The target was a bacterial DUF2442 domain-containing protein.

Target sequence: MNTLISAEAKAQEVKITNEDLIVTLIDSREIKIPLVWFPKLFHATKAQRKKFRFIGNGIGIHWPSIDEDLSVPALLRI

Starting antibody Fv, numbered sequentially along each chain: VH: QVQLVQSGAEVKKPGSSVKVSCKASGGTFSRNIISWVRQAPGQGLEYLGEVGVISGILNYNKKFKGRVTITADKSTSTAYMELSSLRSEDTAVYYCARISPGDSYSNFYILYWGQGTMVTVSS VL: DVVMTQSPLSLPVTLGQPASISCRSSQSFQYSFELKLFNWFQQRPGQSPRRLIYKVSNRFSGVPDRFSGSGSGTDFTLKISRVEAEDVGVYYCMQSFLQPLTFGQGTKLEIK

Folding the sequences together gives this model.
């Protein structure tokens, strides 16, 4: 499939399960990525995973307690 | 070690298509992004697009208006870039580049470049 | 598209002297996750580009310590403390934060 990536690469919601990082974009698409691909999040406690903030109106996601930064545009490339 | 080996030089007529291959050896192919970049003679680098090998997610530079088609074949560890409706200004060296993760899958860097494939478009 | 503008485009340097290359982006890169995706490449004559600097200031393995990078916002700099003959080539900055990935025009470093 030769579909271009949407320009709406901003997160509005993040959910972490035991197995997955789930990011909901502002255009309502969901990205589901294996949590093991993000070692700091995988090894984090449930409380640490809940302590995050959106940066740049959802372009970035930062977890201060584990010092993890995710670029939402970069997540759409894997 | 990791190598990216591209197909040989091509001479093409305007209006035709060219398909360049990029075979990865060494390391893990499937958890990478393969990007394509070209360089016209005496000019700088220009990004064409990329494919995430596992996901199949494509990103194209809109400048080429659908003339670029990128694919990957995991069974042969080979990526392909096809450029259609060739023009003389498409004469360039075409590079593939392997983008691999750093310490997290949100941190990707170009780690390796292929040797380049010269494509000449002439009447 | 993010435009990356390099200065100078041609840089003749005497061996052993320092060199400095500027790259200015049309968009500010202020967050750490954006800066992680700012890179420099070196292309020696007749060769493919090779990795040089990632995350603005970090040298890739095998890159001599005479190379250094710095910057934030819209202004980024690559410095070579003492130019050697093997440093001849073209240097490119690149951002890979937003699609499409974009490069500076290149700076051709020559020994005068």
């Amino acid at each position: 499939m030769n579909t271009l990536i949407s320009a709406e690469a901003k997160a509005q919601e993040v959910k972490i399960t035991n197995e997955d990082l789930i990011v909901t974009l502002i255009d309502s698409r969901e990205i589901k990525i294996p949590l093991v691909w993000f070692p700091k999040l995988f090894h984090a406690t449930k409380a640490q995973r809940k302590k995050f903030r959106f940066i740049g109106n959802g372009i970035g996601i930062h977890w201060p307690s584990i010092d993890e930064d995710l670029s939402v545009p970069a997540l759409l490339r894997i | 070690q990791v190598q990216l080996v591209q197909s040989g030089a091509e001479v093409k007529k305007p209006g035709s298509s060219v398909k360049v291959s990029c075979k990865a050896s060494g390391g893990t192919f499937s958890r990478n992004i393969i990007s394509w970049v070209r360089q016209a003679p005496g000019q700088g680098l220009e990004y064409l697009g990329e494919v995430g090998v596992i996901s199949g997610i494509l990103n194209y530079n809109k400048k080429f208006k659908g003339r670029v088609t990128i694919t990957a074949d995991k069974s042969t560890s080979t990526a392909y870039m096809e450029l259609s409706s060739l023009r003389s200004e498409d004469t360039a060296v075409y590079y593939c580049a392997r983008i691999s993760p750093g310490d997290s899958y949100s941190n990707f860097y170009i780690l390796y470049w292929g040797q380049g494939t010269m494509v000449t478009v002439s009447s | 598209d993010v435009v990356m503008t390099q200065s100078p485009l041609s840089l003749p340097v005497t061996l052993g002297q320092p060199a400095s290359i500027s790259c200015r982006s049309s968009q500010s890169f202020q967050y750490s996750f954006e800066l992680k995706l700012f890179n420099w490449f070196q292309q020696r004559p007749g060769q493919s580009p090779r990795r040089l600097i990632y995350k603005v200031s970090n040298r890739f393995s095998g890159v001599p310590d005479r190379f250094s990078g710095s910057g934030s916002g819209t202004d980024f700099t690559l410095k070579i403390s003492r130019v050697e003959a093997e440093d001849v080539g073209v240097y490119y900055c690149m951002q890979s934060f937003l699609q499409p990935l974009t490069f500076g025009q290149g700076t051709k470093l020559e020994i005068k």

Every structure and effect on binding reported here was computed, not measured.

Trial 1, H:F108L, was predicted to strengthen binding (H: and L: mark the antibody's heavy and light chains, and target residues have no prefix). In CDR-H3, the phenylalanine had rested against Ile78, whereas leucine reached both Ile78 and Ala74. A smaller, branched side chain may have fitted this aliphatic patch better than a flat ring. The variant became the template, the design on which further substitutions were made.

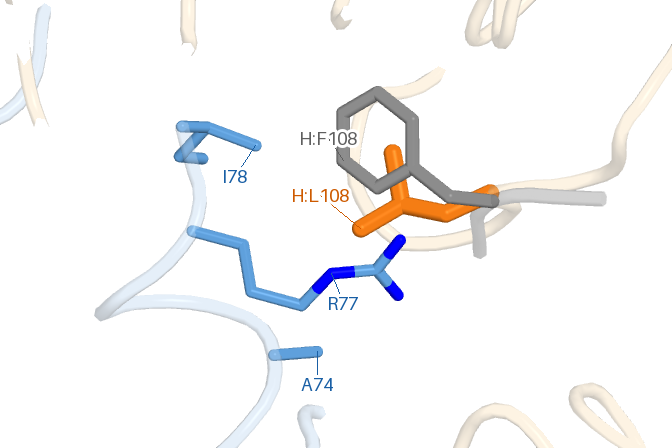
H:F108L beside Ala74, Arg77 and Ile78, with the old side chain in gray, the new one in orange and target residues in blue. These views use one predicted model apiece and draw its polar contacts as dashes; the description keeps to bonds found in a majority of the models.

With H:G52A in trial 2, predicted affinity increased. The CDR-H2 glycine had only grazed Arg77, while alanine's methyl group settled against Ile78, plausibly filling a small gap. Alanine was kept, although H:Ile33 lost its contact with Arg77, H:Ile57 with Leu76, and H:Leu108 with Ala74.

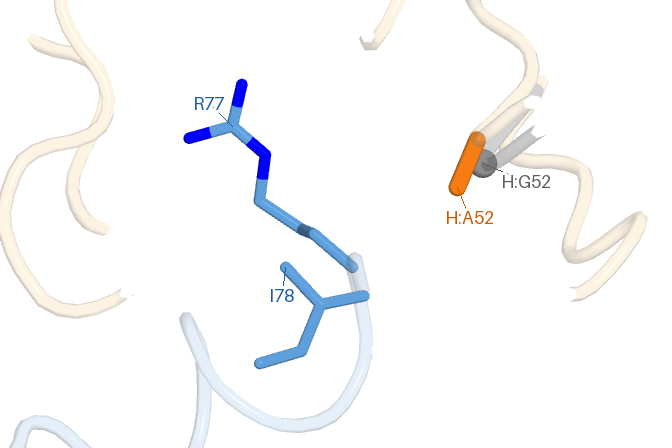
H:G52A with Arg77 and Ile78.

Trial 3 combined H:D103N/L:L37F, and predicted binding was stronger. In CDR-L1, L:Phe37 lay against Ser71 and Ala74, which leucine had scarcely reached. Position H:103 in CDR-H3 only skimmed Trp37 and Pro39 with either side chain. Elsewhere, H:Ile33 regained Arg77 and H:Ser106 met Phe38. The ring covering two small target residues seemed the likelier explanation, but neither substitution was tested alone. Both entered the template.

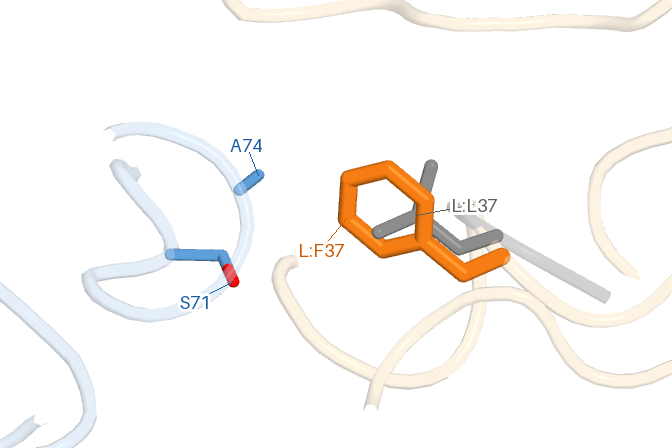
L:L37F with Ser71 and Ala74.

Trial 4, H:N103D/L:S32Y, was predicted to boost binding. The restored H:Asp103 stayed at the margin, while L:Tyr32 in CDR-L1 leaned on Asp69, which serine had touched only lightly in the template. H:Ser106 also traded its Phe38 contact for a hydrogen bond to Glu68. Tyrosine's broader surface may have helped, though the gain belonged to the pair, and both were carried forward.

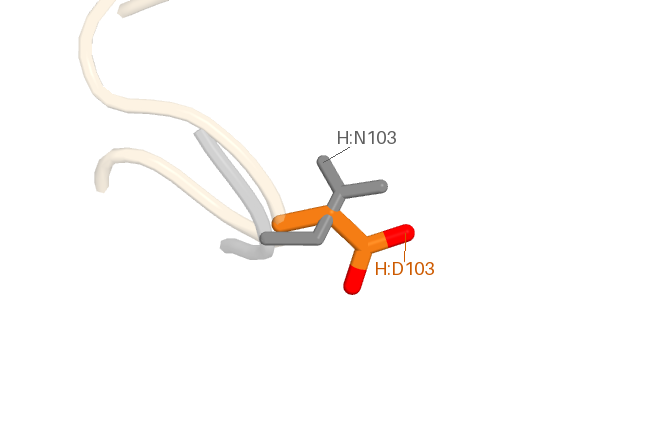
H:N103D, with no target residue near enough to be drawn.

After L:F97M in trial 5, predicted affinity was much lower. The CDR-L3 phenylalanine had covered Ile59, Ser71 and Pro73, but methionine made only glancing contact there, and H:Leu108 slipped away from Arg77. Hydrophobicity alone was apparently insufficient, with a thin, flexible chain unable to replace the ring's broad face. The template was unchanged.

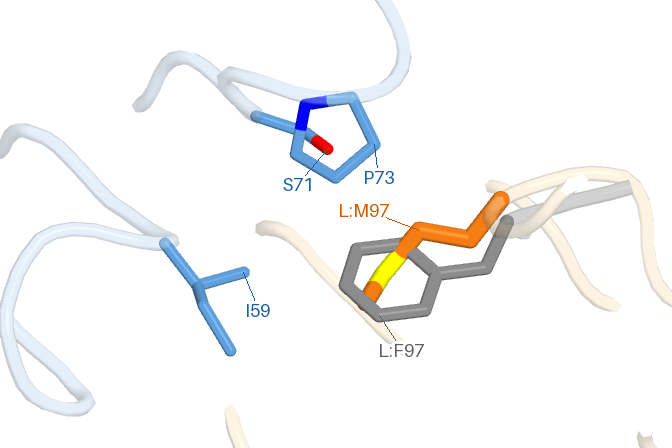
L:F97M with Ile59, Ser71 and Pro73.

Trial 6, L:Y32S/L:F37R, was predicted to weaken binding greatly. Serine hardly reached Asp69, arginine only brushed Ser71 and Ala74, and H:Leu108 lost both Arg77 and Ile78. Removing two rings while placing a charge beside a small, uncharged patch probably loosened the fit, though the separate costs were unknown. Neither substitution was kept.

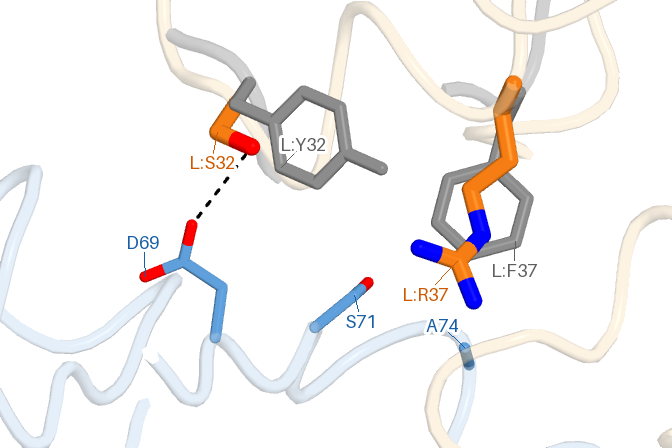
L:Y32S/L:F37R with Asp69, Ser71 and Ala74.

In trial 7, H:S106W/L:F97L, predicted affinity decreased sharply. Tryptophan replaced serine's hydrogen bond to Glu68 with packing across Phe38, Leu70, Ala74, Leu75 and Ile78. However, neighboring H:Tyr105 lost its backbone hydrogen bond with Trp37 and its contact with Ile78. L:Leu97 gained a backbone hydrogen bond to Arg77 but gave up Ile59, Ser71 and Pro73. The new contacts seemed to come at the expense of more valuable ones, and the pair was dropped.

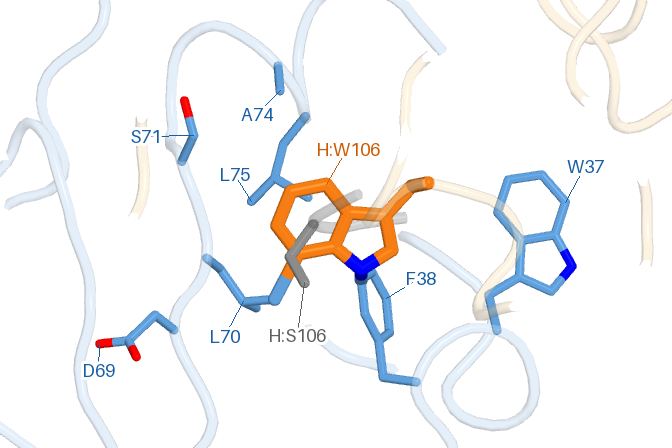
H:S106W with Trp37, Phe38, Leu70, Ala74 and Leu75, the old binder superimposed on the new pose.

Trial 8 introduced H:I33D, which was predicted to diminish binding severely. This CDR-H1 isoleucine had lain along Arg77. An aspartate might look like a natural partner for arginine, but H:Glu50 already supplied one, and a second carboxylate may have been a poor exchange for nonpolar cover. The variant could not be placed reliably on the target, so that reading remained tentative. Isoleucine stayed.

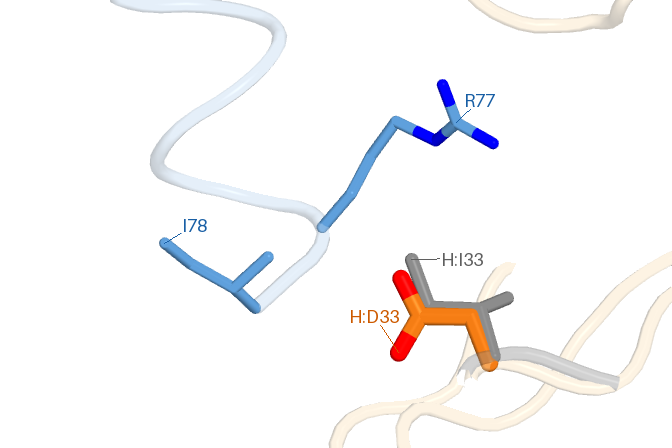
H:I33D with Arg77 and Ile78, the variant superimposed on the template's pose.

With H:I33Q/H:A52V in trial 9, predicted binding was far weaker. The template's residues had contacted Arg77 and Ile78 respectively, and no trustworthy bound arrangement emerged for their replacements. Glutamine may have been too polar at H:33, or valine too bulky where a methyl had fitted. Both were discarded.

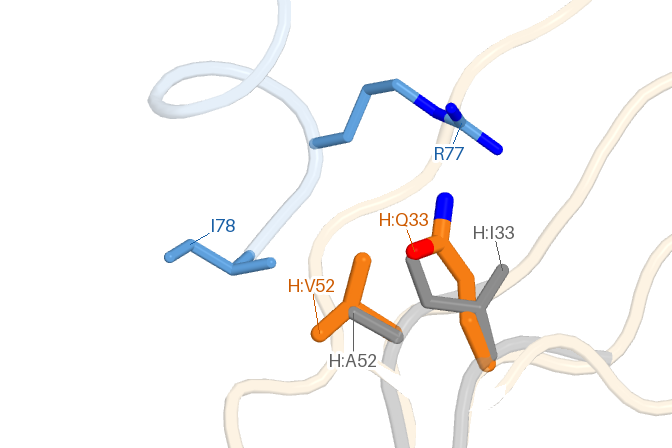
H:I33Q/H:A52V with Arg77 and Ile78, the variant overlaid on the template's pose.

Trial 10 paired H:N59K/L:F37S, and predicted affinity was far lower. H:Asn59 in CDR-H2 had touched Leu4, and L:Phe37 had covered Ser71 and Ala74. Lysine could have been repelled by nearby Arg77, while serine offered little of the ring's surface. The modelled complex was too uncertain to check either idea, and the template stood.

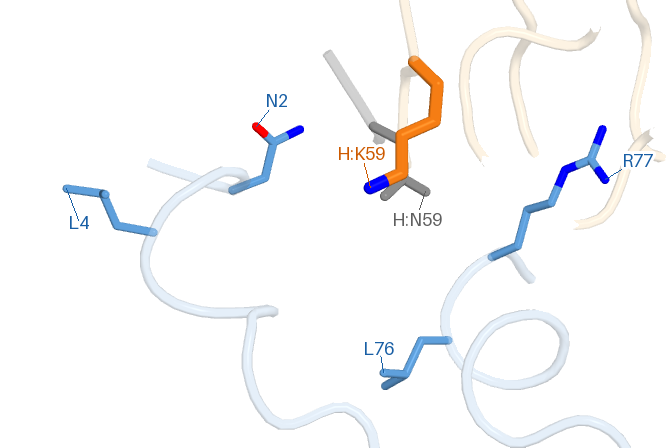
H:N59K with Asn2, Leu4, Leu76 and Arg77.

L:Y31S, in trial 11, was predicted to weaken binding substantially. The CDR-L1 tyrosine had sat against Ile55 on a target strand, whereas serine found no lasting contact. Nearby L:Phe33 also lost Ile59 while picking up Asp69 and Leu70. This single substitution suggested that the tyrosine both covered a hydrophobic side chain and helped position the loop, and tyrosine was retained.

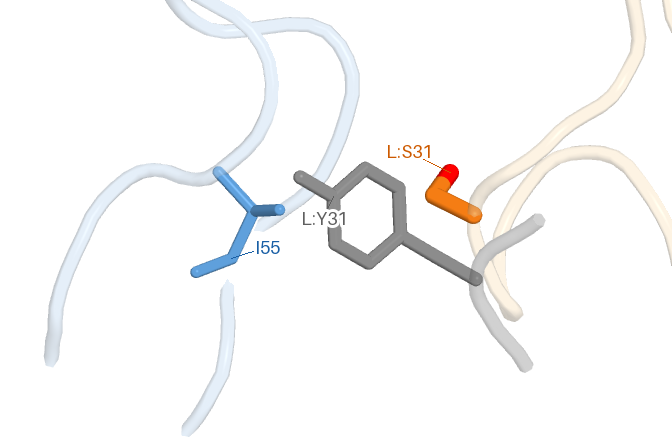
L:Y31S with Ile55.

For trial 12, H:E50Q/L:L101Q, predicted affinity decreased steeply. H:Glu50 in CDR-H2 had formed a salt bridge with Arg77, which glutamine, similar in shape but neutral, only grazed. H:Ile33 and H:Leu108 also lost that arginine, although H:Asn59 and the L:Phe97 backbone engaged it. In CDR-L3, L:Gln101 lacked even leucine's faint contact with Arg77. The missing charge pair was the likeliest cause, though it was not isolated, and neither substitution was adopted.

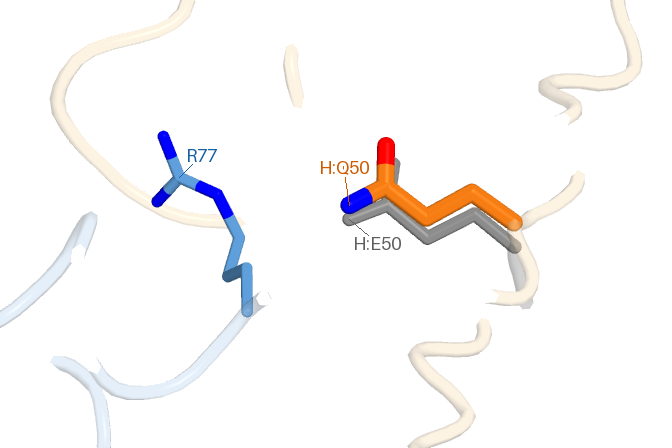
H:E50Q with Arg77.

Trial 13 tested H:N59M/L:Y31P, and predicted binding was much weaker. Methionine exchanged the Leu4 contact for Leu76 and Arg77, while proline left Ile55 without its aromatic partner. Since replacing L:Tyr31 alone had been costly in trial 11, proline could have accounted for the result, leaving methionine's own effect unknown. The pair was set aside.

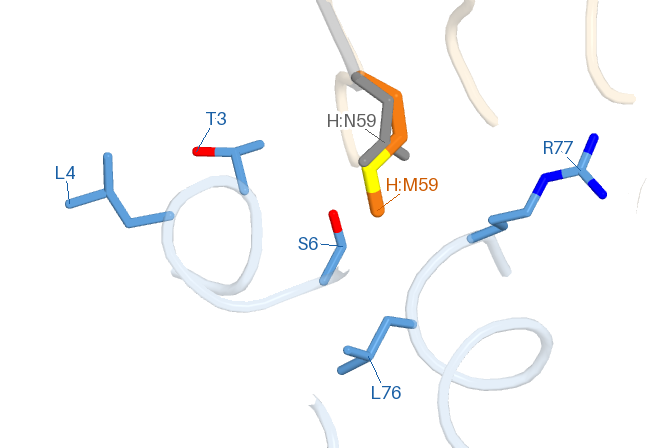
H:N59M with Thr3, Leu4, Ser6, Leu76 and Arg77.

Trial 14, H:Y105L, was predicted to diminish binding greatly. Leucine preserved this CDR-H3 position's backbone hydrogen bond with Trp37 and still met Trp37, Phe38 and Ile78, so its own contacts did not explain the loss. Elsewhere, H:Ile54 left Trp37 as H:Arg31 arrived there. Tyrosine may have matched the two target rings better than an aliphatic side chain could, and it remained in the template.

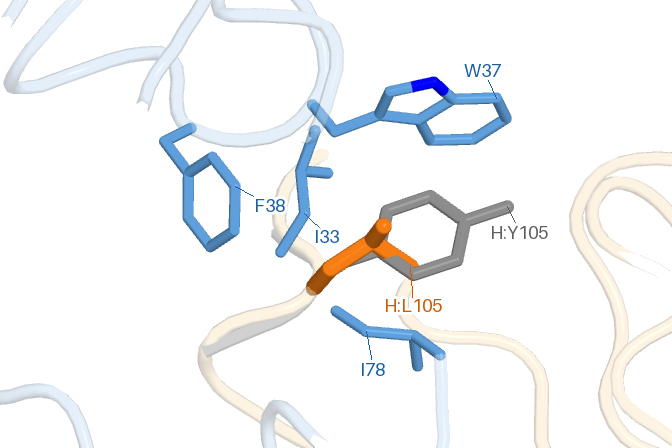
H:Y105L with the target's Ile33, Trp37, Phe38 and Ile78.

With H:N59H/L:E34M in trial 15, predicted affinity was higher. Where asparagine had touched Leu4, histidine hydrogen-bonded to the Leu76 backbone and lay against Arg77. Neither residue at L:34 in CDR-L1 engaged the target consistently. Nearby, L:Tyr31 gained Gly56 and L:Phe33 took over Asp69 from L:Tyr32, while H:Ala52 lost Ile78 and H:Ser106 switched from Glu68 to Phe38. Histidine's combination of a flat ring and a hydrogen-bonding nitrogen offered the most direct explanation, though an indirect contribution from methionine was possible. Both joined the template.

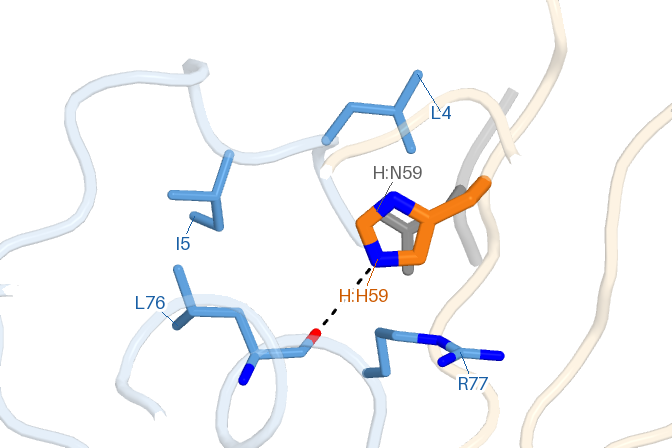
H:N59H with Leu4, Ile5, Leu76 and Arg77.

Trial 16, H:S106Y/L:F37Y, was predicted to weaken binding. H:Tyr106 kept Phe38, added Leu70 and hydrogen-bonded to Glu68, and L:Tyr37 still covered Ser71 and Ala74. Yet H:Tyr105 lost Phe38 and Ile78, and L:Lys36 lost its hydrogen bond to the Asp69 backbone. As in trial 7, a large residue at H:106 may have competed with its neighbor, although the added hydroxyl at L:37 could also have mattered. Neither was kept.

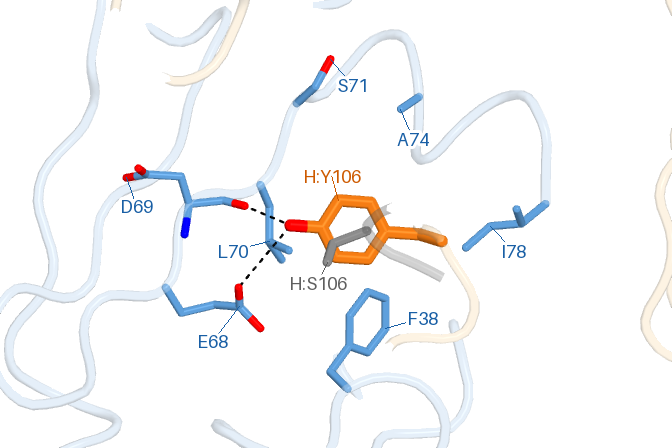
H:S106Y with Phe38, Glu68, Asp69, Leu70 and Ile78.

The best design overall came from trial 15. It carried H:G52A/H:N59H/H:F108L and L:S32Y/L:E34M/L:L37F, and its predicted binding was far stronger than that of the starting antibody, with a confidently modelled interface.

Final sequence: VH: QVQLVQSGAEVKKPGSSVKVSCKASGGTFSRNIISWVRQAPGQGLEYLGEVAVISGILHYNKKFKGRVTITADKSTSTAYMELSSLRSEDTAVYYCARISPGDSYSNLYILYWGQGTMVTVSS VL: DVVMTQSPLSLPVTLGQPASISCRSSQSFQYYFMLKFFNWFQQRPGQSPRRLIYKVSNRFSGVPDRFSGSGSGTDFTLKISRVEAEDVGVYYCMQSFLQPLTFGQGTKLEIK

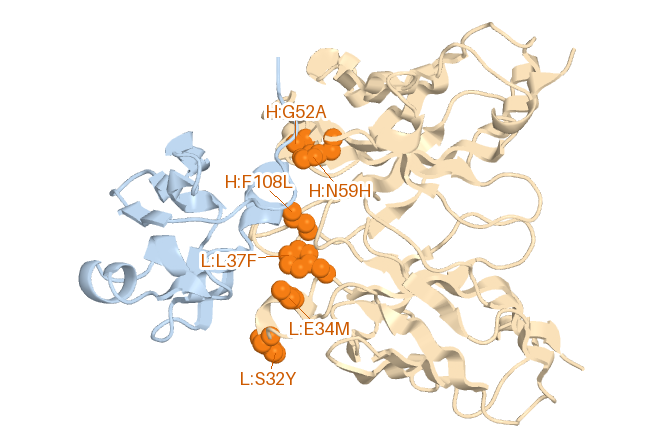
The whole final complex, with the target in pale blue, the binder in pale orange and side chains that differ from the start as orange spheres.

Against this target, the predictions favored a heavy chain that surrounded Arg77 and Ile78. That meant an acidic side chain at H:50 for the salt bridge, nonpolar ones at H:33, H:57 and H:108, and a small alanine at H:52, with H:Ser55 and H:His59 hydrogen-bonding to the target backbone. They also favored aromatic cover of the neighboring surfaces. Single substitutions supported H:Tyr105 at Trp37 and Phe38, L:Tyr31 at Ile55, and L:Phe97 at Ile59 and Pro73. Rings at L:32 and L:37 were supported only by paired substitutions, and L:Phe33, which spanned the target's strands, was never varied.

The predictions argued against replacing the rings at H:105, L:31 and L:97 with smaller or more flexible side chains, and against an acid at H:33. With less certainty, because the substitutions came in pairs, they also disfavored neutralizing H:Glu50, putting serine or arginine at L:37, and enlarging H:Ser106, even when the larger side chain touched more of the target.